Engineer: The target is a DUF4160 domain-containing protein from an unclassified Prevotella: MPTLFIIFGFRFMFYSNDHTPIHIHVIKDGCEAKYNVEPVELVFNHGFKRHDLSLIESIVLENKEIIIERWHSYFNK

The starting design is an antibody Fv: VH: QVQLLQSGAELVRPGASVTLSCKASGYTFTLQLIHWVKQTPVRGLDWIGAFLLSVGADASNQKVKGRAILTADKSSSTAYMELRSLTSEDSAVYYCTRQIGDIGLDVWGTGTTVTVSS VL: DVLMTQTPLSLPVSLGGQASISCRSSQSLVDSDGNNYLEWYLQKPGQSPKLLIYKASNRFSGVPDRFSGSGSGTDFTLKISRVETEDLGVYYCFQVFHSPATFGGGTKLEIK

A model of the two together, with the target as the first chain:
């Protein structure tokens, strides 16, 4: 459940679930999206508009390596 | 050793524009937001907006929407804020500051004083 | 926008005394991980602001232990024990958890 970063009100976080593939949740204003990270792929979107989802995806893509590093650190893998 | 070096004081006329710069040095690029903060004696600190260097995206306070243009040059590690259509209410000290991850604004620039002379 | 309300506006204190500053947010700053994303800053006269406390209660590197933060949800407190002259200035609370990010109005700590 740790929050990795907060960018423009988007919260990028892991839930307690440690299964693969590596994934990240993004929450803002009652909206939620989930991305796999290897490769970066949208799993679901609840409420985010196209523009916001595009921004979220860009952030995940550009920061893929730190997200993966933080995943292994948090889940001891 | 991490620093944000801000451009010097500005004296400008009402209706003009000004561009403030904020050069980052001494750190390895990761997920970093560069924030811009306005300070006046009356209102204290006011958040203006932020720019995410890794993606080239920005968000700004609705009060300055359309007047504050946030940009950066990644190759020179320099963030910019252009303020347009200046009034005396824009006279202030402007800070740039950085955010890494979910930790606060850990590095601040020295501030740029903007004086709008009527 | 999240309104950040600080009290008091001005806080006179004796050297060596104790100070307590309140910050209330109009919306909760607690995340599902249990952390409260509330920060405290000090701006000394003629200087840039400096980070003191992050996540409501964590002292930033180099901050003396006479500074302590507490609170949760919408109500937060900064306490300063054994106030020294280097502690004088304006204290701000800040949140980036909601967009747009917002500062409190500030509390000026000054000598009686």
């Amino acid at each position: 459940m740790p929050t990795l970063f907060i960018i423009f009100g988007f919260r990028f976080m892991f839930y307690s679930n440690d299964h693969t593939p590596i994934h990240i949740h993004v929450i803002k204003d009652g909206c939620e999206a989930k991305y796999n990270v290897e490769p970066v792929e949208l799993v679901f979107n609840h409420g985010f508009k196209r523009h916001d989802l595009s921004l979220i995806e860009s952030i995940v893509l550009e920061n893929k390596e730190i997200i993966i590093e933080r995943w292994h650190s948090y889940f001891n893998k | 050793q991490v620093q944000l070096l801000q451009s010097g004081a500005e004296l400008v006329r009402p209706g003009a524009s000004v561009t403030l710069s904020c050069k980052a040095s001494g750190y390895t690029f990761t997920l970093q937001l560069i924030h811009w903060v306005k300070q006046t004696p009356v209102r204290g600190l006011d958040w203006i907006g932020a720019f995410l260097l890794s993606v080239g995206a920005d968000a700004s306070n609705q009060k300055v929407k359309g007047r504050a243009i946030l940009t950066a040059d990644k190759s020179s590690s320099t963030a910019y804020m252009e303020l347009r259509s200046l009034t005396s209410e824009d006279s202030a000290v402007y800070y740039c500051t950085r955010q890494i991850g979910d930790i606060g604004l850990d590095v601040w620039g020295t501030g740029t004083t903007v004086t709008v002379s009527s | 926008d999240v309104l950040m309300t600080q009290t008091p506006l001005s806080l006179p204190v004796s050297l060596g005394g104790q100070a307590s500053i309140s910050c209330r947010s109009s919306q909760s700053l607690v995340d599902s991980d249990g952390n409260n994303y509330l920060e405290w800053y000090l701006q000394k006269p003629g200087q840039s602001p400096k980070l003191l406390i992050y996540k409501a209660s964590n002292r930033f590197s180099g901050v003396p232990d006479r500074f302590s933060g507490s609170g949760s949800g919408t109500d937060f407190t900064l306490k300063i024990s054994r106030v020294e002259t280097e502690d004088l200035g304006v204290y701000y609370c800040f949140q980036v958890f909601h967009s747009p990010a917002t500062f409190g109005g500030g509390t000026k700590l000054e000598i009686k």

How does it sit?

Analyst: All structures and binding outcomes here are computed predictions, not laboratory measurements. Numbering is sequential along each chain. Heavy Leu31, Leu33, Leu52, Val55 and Ala59 cover a largely hydrophobic patch: Phe5, Ile7 and Phe8 on the target's strand and following loop, and a helix bearing Ile59 and Asn63. Heavy Gln99 hydrogen-bonds to the backbone of target Ile6. The light chain meets target Met1, Thr3, Ile6 and Arg11.

Engineer: Take heavy leucine 33 to phenylalanine with light aspartate 33 to proline. The leucine rests on target Phe8, the aspartate on Met1. Does binding rise, fall or hold?

Analyst: Predicted binding falls sharply, and no reliable pose emerges. The ring may crowd Phe8, or proline may distort light CDR1.

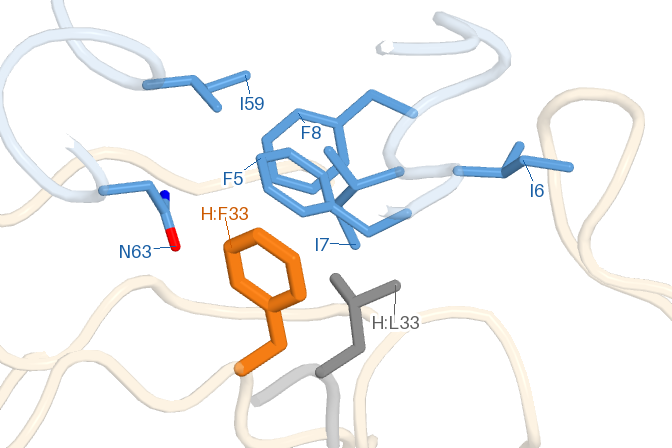
Heavy leucine 33 to phenylalanine near target Ile7 and Phe8, with the old side chain gray, the new one orange and target residues blue. Dashes in these pictures mark polar contacts in a single prediction; the discussion ignores those that don't recur across predictions.

Engineer: Next are heavy serine 54 to tyrosine and heavy glycine 101 to alanine. The serine grazes target Glu62 and Asn63; the glycine grazes Leu4, Phe5 and Ile6. Which binds more strongly, this mutant or the start?

Analyst: The start, by a wide predicted margin. The mutant has no dependable placement. Tyrosine may be too bulky beside the helix, though the mutations aren't separated.

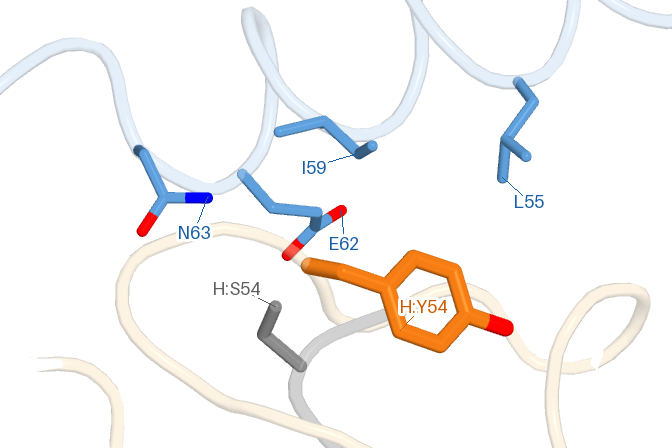
Heavy serine 54 to tyrosine near target Ile59, Glu62 and Asn63.

Engineer: Heavy Ala57 lies lightly against target Phe8 and Leu55. Is heavy alanine 57 to isoleucine, with light aspartate 33 to glycine beside Met1, an upgrade or a downgrade?

Analyst: A large predicted downgrade, with the pose uncertain. Both mutants lacking light Asp33 fare badly, hinting that it helps, but each carries another mutation.

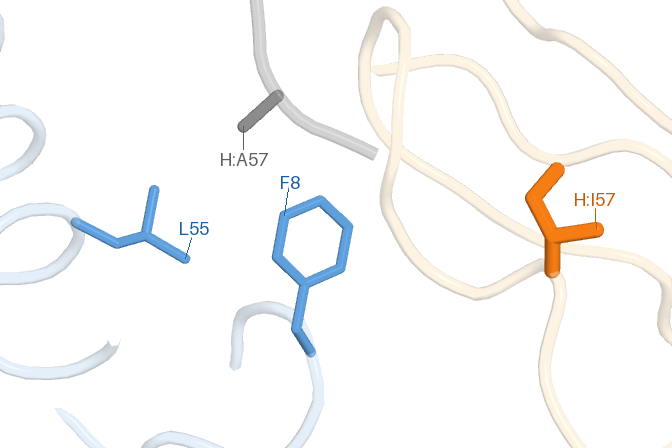
Heavy alanine 57 to isoleucine, overlaid on the earlier pose near target Phe8 and Leu55.

Engineer: Should I prioritize heavy leucine 31 to asparagine with light serine 99 to aspartate? The leucine packs against target Phe5, Ile7 and Asn63; the serine skims Phe8, Gly9 and Lys28.

Analyst: No particular reason to; predicted binding is about unchanged. Heavy Asn31 only brushes Asn63 and Ile66, while light Asp99 packs against Phe8 and forms a salt bridge with Lys28. A loss and a gain may cancel.

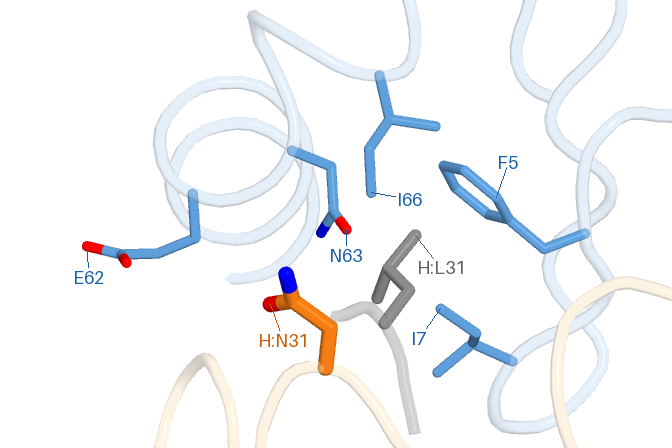
Heavy leucine 31 to asparagine near target Phe5, Ile7 and Asn63.

Engineer: What does heavy alanine 57 to isoleucine do when paired with light serine 32 to threonine? That serine just reaches target Met1 and Met13.

Analyst: It plainly lowers predicted binding. Heavy Ile57 packs against Phe8 and Leu55, and light Thr32 hydrogen-bonds to Arg11, but light Phe97 loses its hold on Arg11. That loss may outweigh the added contacts.

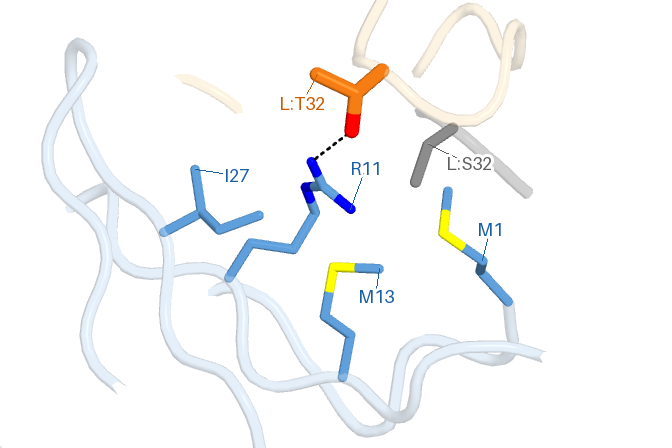
Light serine 32 to threonine near target Met1, Arg11 and Met13.

Engineer: How does light serine 99 to glutamate alone, at the edge of target Phe8 and Lys28, rank against the start?

Analyst: The start is predicted to bind much more strongly, and the mutant finds no convincing pose. Aspartate was accommodated in a paired mutant, so the trouble may be glutamate's length rather than its charge.

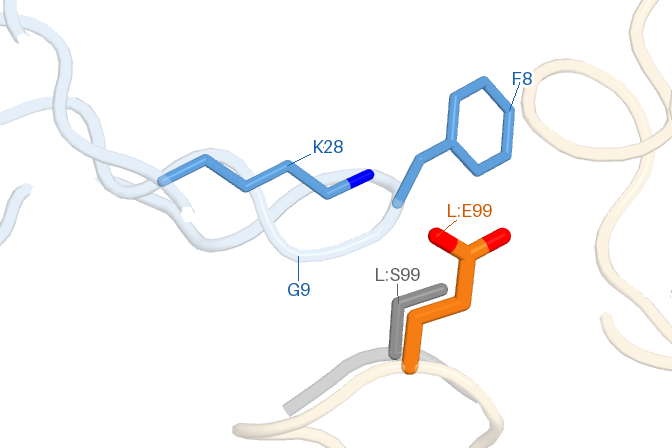
Light serine 99 to glutamate, overlaid on the earlier pose near target Phe8, Gly9 and Lys28.

Engineer: Consider light serine 32 to arginine, near target Met1 and Met13, with light phenylalanine 97 to arginine, where the ring lies against Arg11. Upgrade or downgrade?

Analyst: A steep downgrade in the prediction, without a trustworthy pose. Placing positive charges around Arg11 probably repels it.

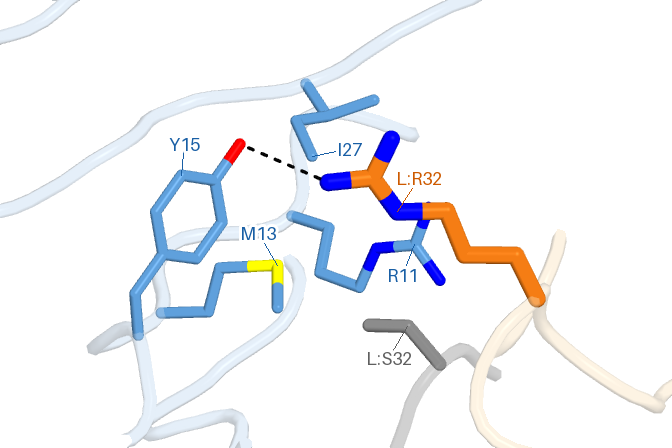
Light serine 32 to arginine near target Arg11, Met13 and Tyr15.

Engineer: Is heavy leucine 31 to serine with heavy aspartate 58 to threonine worth making? The leucine covers target Phe5, Ile7 and Asn63; the aspartate hardly reaches Phe8.

Analyst: Deprioritize it; expected binding drops greatly and the placement is unresolved. Serine probably leaves the hydrophobic patch uncovered, as asparagine did, but without light Asp99 to compensate. Heavy Thr58 could also contribute.

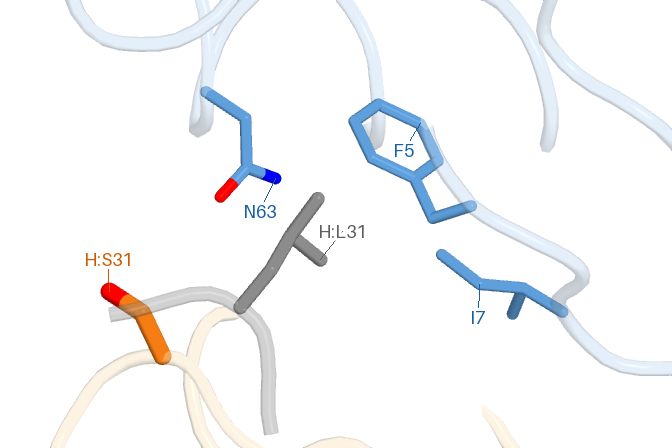
Heavy leucine 31 to serine, overlaid on the earlier pose near target Phe5, Ile7 and Asn63.

Engineer: Light Tyr37 packs against target Ile6. What does light tyrosine 37 to asparagine do to binding?

Analyst: It greatly lowers predicted binding, leaving no credible pose. This mutation stands alone, so the ring seems important; a short amide probably cannot cover Ile6.

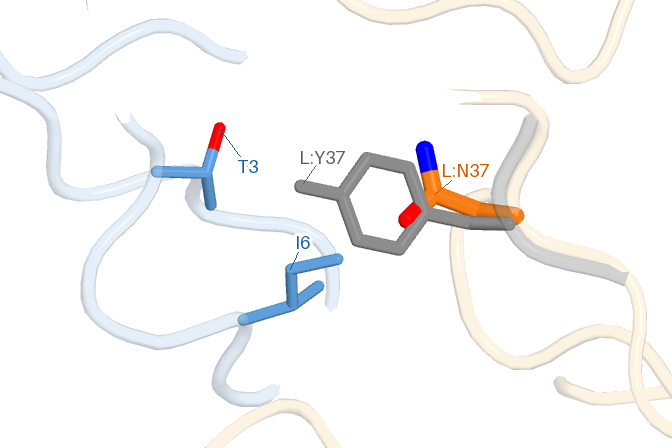
Light tyrosine 37 to asparagine, overlaid on the earlier pose near target Thr3 and Ile6.

Engineer: Rank heavy glycine 101 to glutamate plus light serine 99 to asparagine against the start. The old residues only skim the target, at Leu4 to Ile6 and at Phe8, Gly9 and Lys28 respectively.

Analyst: The mutant is predicted to be stronger and becomes the best design so far. Heavy Glu101 forms a salt bridge with Arg70, light Asn99 packs against Phe8, and heavy framework Lys74 now pairs with Glu62. Matching the helix's charges plausibly helps, though neither mutation can take sole credit.

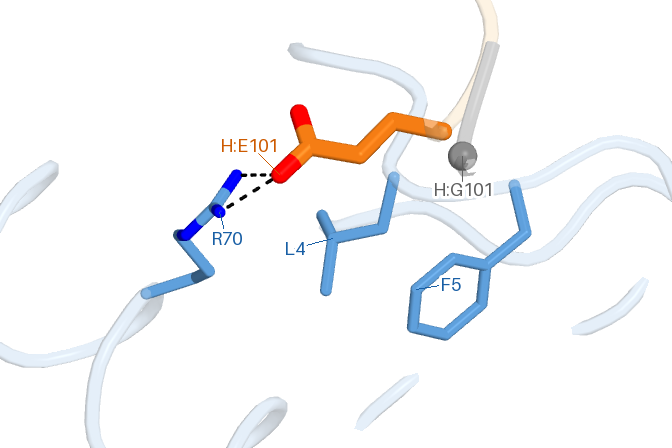
Heavy glycine 101 to glutamate near target Leu4, Phe5 and Arg70.

Engineer: On that design, is heavy alanine 59 to isoleucine with light phenylalanine 97 to methionine a step up or down? The alanine contacts target Phe8, the phenylalanine Arg11.

Analyst: A long step down in predicted binding, with no settled pose. Isoleucine may crowd Phe8, and methionine lacks the flat aromatic face that suits arginine.

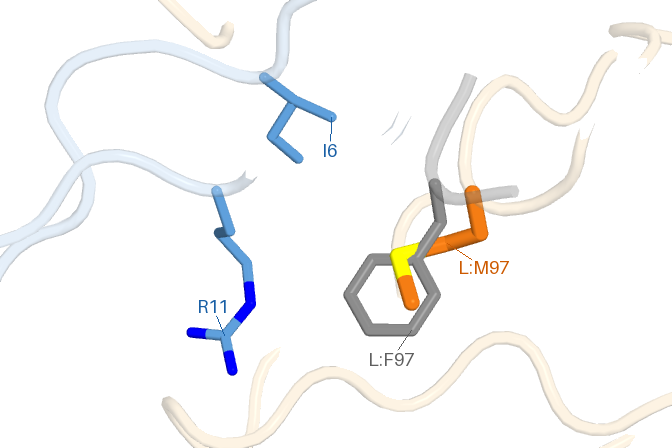
Light phenylalanine 97 to methionine, overlaid on the earlier pose near target Ile6 and Arg11.

Engineer: Should I prioritize heavy threonine 30 to tryptophan with heavy alanine 59 to tyrosine? The threonine brushes target Ile66, and the alanine sits against Phe8.

Analyst: No, predicted binding falls a long way. Heavy Trp30 finds no stable contact, while heavy Tyr59 still meets Phe8. Light Asp33 trades Met1 for a salt bridge with Arg11, heavy Leu31 loses Ile7, and heavy Lys74 loses Glu62. The added bulk may disturb the fit.

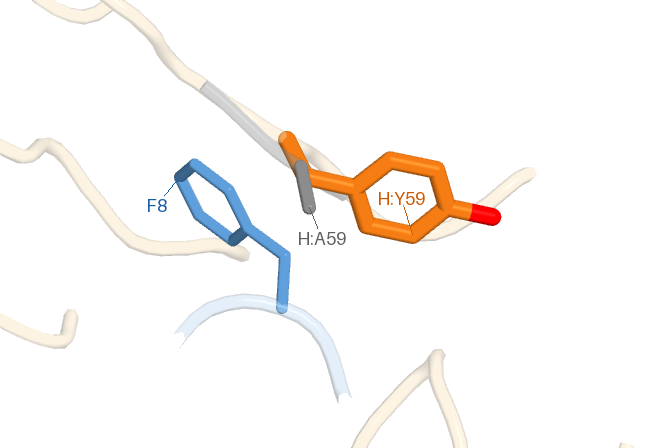
Heavy alanine 59 to tyrosine near target Phe8.

Engineer: Now combine heavy leucine 31 to serine with heavy glutamate 101 to glycine. The leucine packs against target Phe5 and Ile7, and the glutamate pairs with Arg70. Which way does binding move?

Analyst: Sharply down, in the prediction. Heavy Ser31 merely grazes Ile66, and heavy Gly101 skims the strand. Light Asp33 gains a salt bridge with Arg11, apparently too little to replace both the packing and the Arg70 pairing.

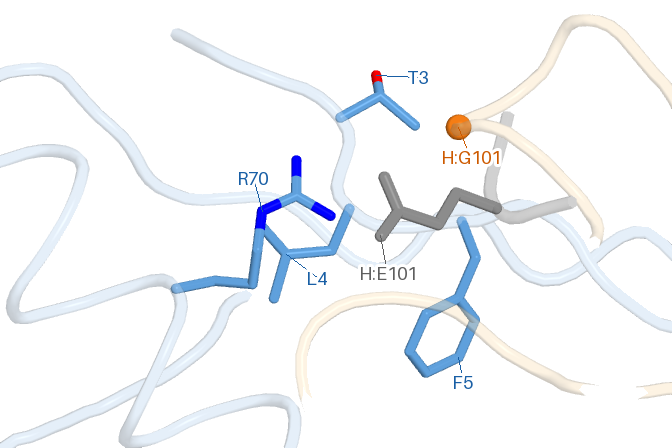
Heavy glutamate 101 to glycine near target Leu4, Phe5 and Arg70.

Engineer: How does heavy aspartate 102 to asparagine with heavy leucine 105 to glycine compare with the best design so far? The aspartate touches target Thr3 and bonds backbone to backbone with Leu4; the leucine has no lasting contact.

Analyst: The mutant is predicted to bind more strongly, so both mutations carry forward. Heavy Asn102 hydrogen-bonds to Thr3's backbone and packs against Ile6, while heavy Gly105 stays off the target. Heavy Leu31 regains Asn63, though light Asp33 loses Met1 and light Tyr37 loses a hydrogen bond to Thr3. A neutral amide may suit this strand better, or glycine may let heavy CDR3 adjust.

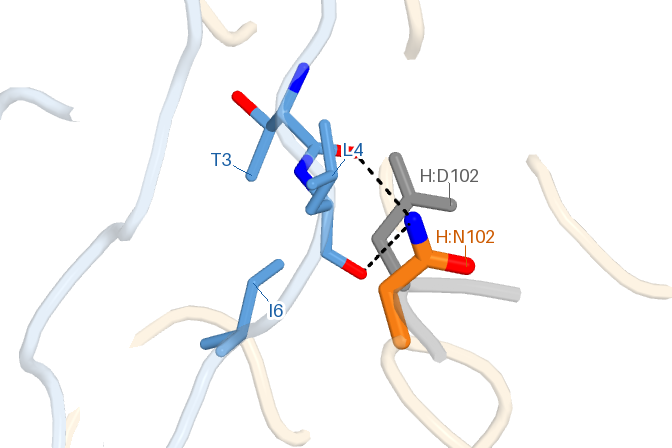
Heavy aspartate 102 to asparagine near target Thr3, Leu4 and Ile6.

Engineer: Heavy Ala50 is only in glancing contact with target Phe8. Is heavy alanine 50 to isoleucine an upgrade or a downgrade?

Analyst: A major predicted downgrade. Heavy Ile50 and Trp47 pack against Phe8, but the pose shifts. Heavy Leu33 and Leu52 lose Phe8, and heavy Leu31 trades Ile7 for Ile66. Isoleucine seems to fill space that Phe8 needs.

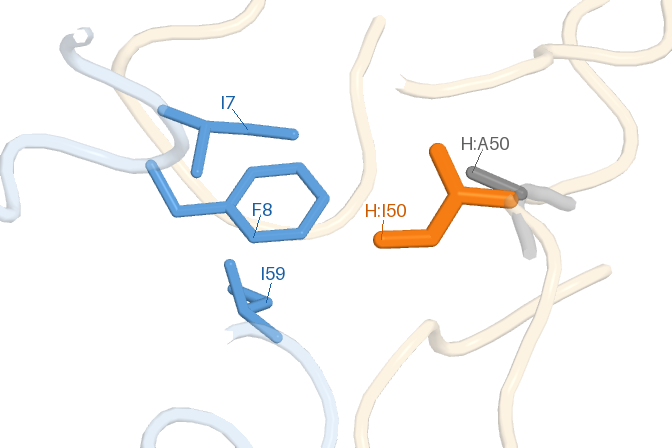
Heavy alanine 50 to isoleucine near target Ile7, Phe8 and Ile59, with the old binder overlaid on the new pose.

Engineer: Would you prioritize heavy glutamine 99 to methionine with light serine 32 to phenylalanine? The glutamine bonds to target Ile6's backbone; the serine brushes Met1, Arg11 and Met13.

Analyst: No, computed binding is far weaker and the pose is doubtful. Methionine cannot replace the amide's hydrogen bond, and phenylalanine may crowd Arg11. Either could be responsible.

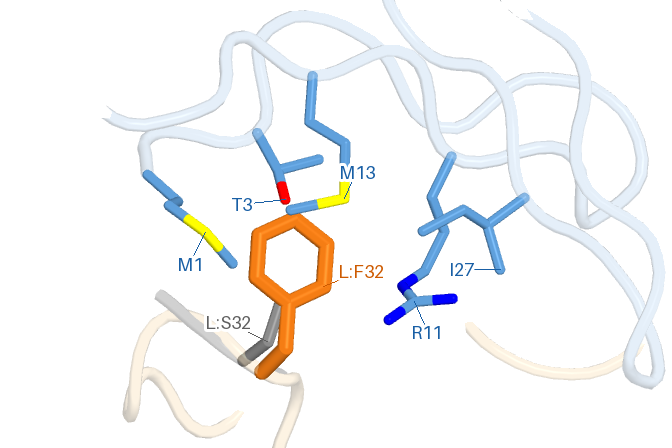
Light serine 32 to phenylalanine, overlaid on the earlier pose near target Met1, Arg11 and Met13.

Engineer: What about heavy leucine 31 to isoleucine alone, where leucine contacts target Phe5, Ile7 and Asn63?

Analyst: It raises predicted binding, making this the best design so far. Isoleucine keeps Phe5 and Asn63 but drops Ile7, so the contacts don't explain the gain. Its branched shape may simply fit better.

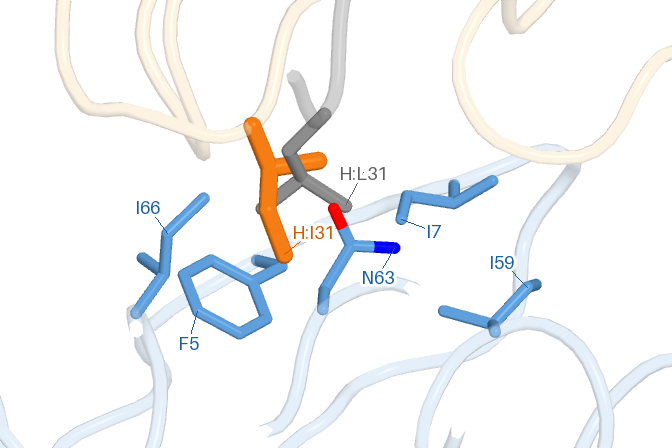
Heavy leucine 31 to isoleucine near target Phe5, Ile7 and Asn63.

Engineer: Rank heavy glutamate 101 to serine with light aspartate 31 to threonine against that design. The glutamate packs against target Phe5, bonds backbone to backbone with Ile6 and pairs with Arg70. The aspartate hydrogen-bonds to Thr3 and both packs and pairs with Arg11.

Analyst: The best design so far is predicted to bind far more strongly. Heavy Ser101 only grazes the strand and Arg70, light Thr31 makes just a hydrogen bond to Arg11, and heavy Phe29 loses Glu65, Ile66 and Glu69. Removing both salt bridges probably loosens the interface.

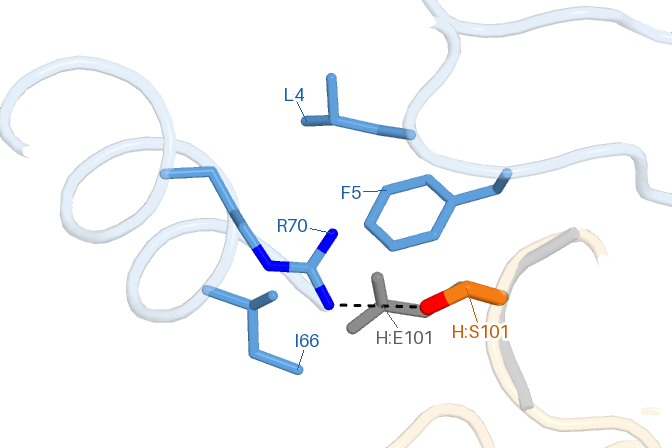
Heavy glutamate 101 to serine near target Phe5, Ile66 and Arg70.

Engineer: Which design is best overall?

Analyst: The one with heavy Ile31, Glu101, Asn102 and Gly105 and light Asn99. It is predicted to bind far better than the start, with a confidently modelled interface.

Its sequence is: VH: QVQLLQSGAELVRPGASVTLSCKASGYTFTIQLIHWVKQTPVRGLDWIGAFLLSVGADASNQKVKGRAILTADKSSSTAYMELRSLTSEDSAVYYCTRQIENIGGDVWGTGTTVTVSS VL: DVLMTQTPLSLPVSLGGQASISCRSSQSLVDSDGNNYLEWYLQKPGQSPKLLIYKASNRFSGVPDRFSGSGSGTDFTLKISRVETEDLGVYYCFQVFHNPATFGGGTKLEIK

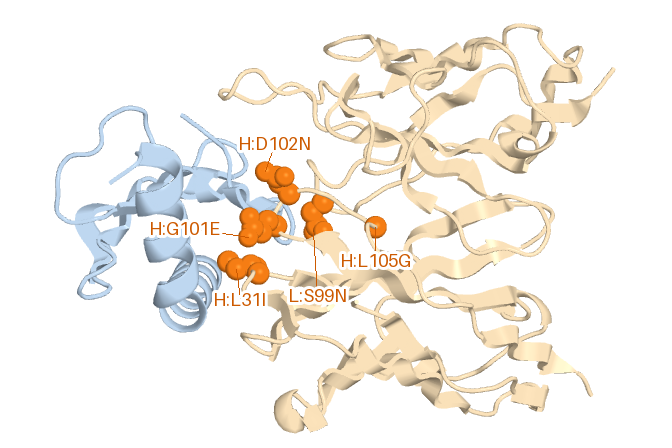
The whole final complex, with the target pale blue, the binder pale orange and side chains that differ from the start as orange spheres.

Engineer: What does this target want from a binder?

Analyst: The predictions favor close hydrophobic packing around target Phe5, Ile7, Phe8 and the neighboring helix, from heavy Phe29, Ile31, Leu33, Leu52 and Val55. Near Phe8 they favor small residues, clearly at heavy 50 and tentatively at heavy 57 and 59, with a short polar side chain at light 99.

Along the target's strand, they favor backbone hydrogen bonds from heavy Gln99, Glu101 and Asn102, and light Tyr37's ring against Ile6. Charges pair up around the edges: heavy Glu101 with Arg70, heavy Lys74 with Glu62, and light Asp31 with Arg11, which light Phe97 also covers. Light Asp33 hydrogen-bonds to Thr3.

They disfavor extra bulk around Phe8, glutamate at light 99 and asparagine at light 37. On evidence from paired mutations, they also disfavor positive charge near Arg11, serine at heavy 31, and removing the acids that face the target's arginines.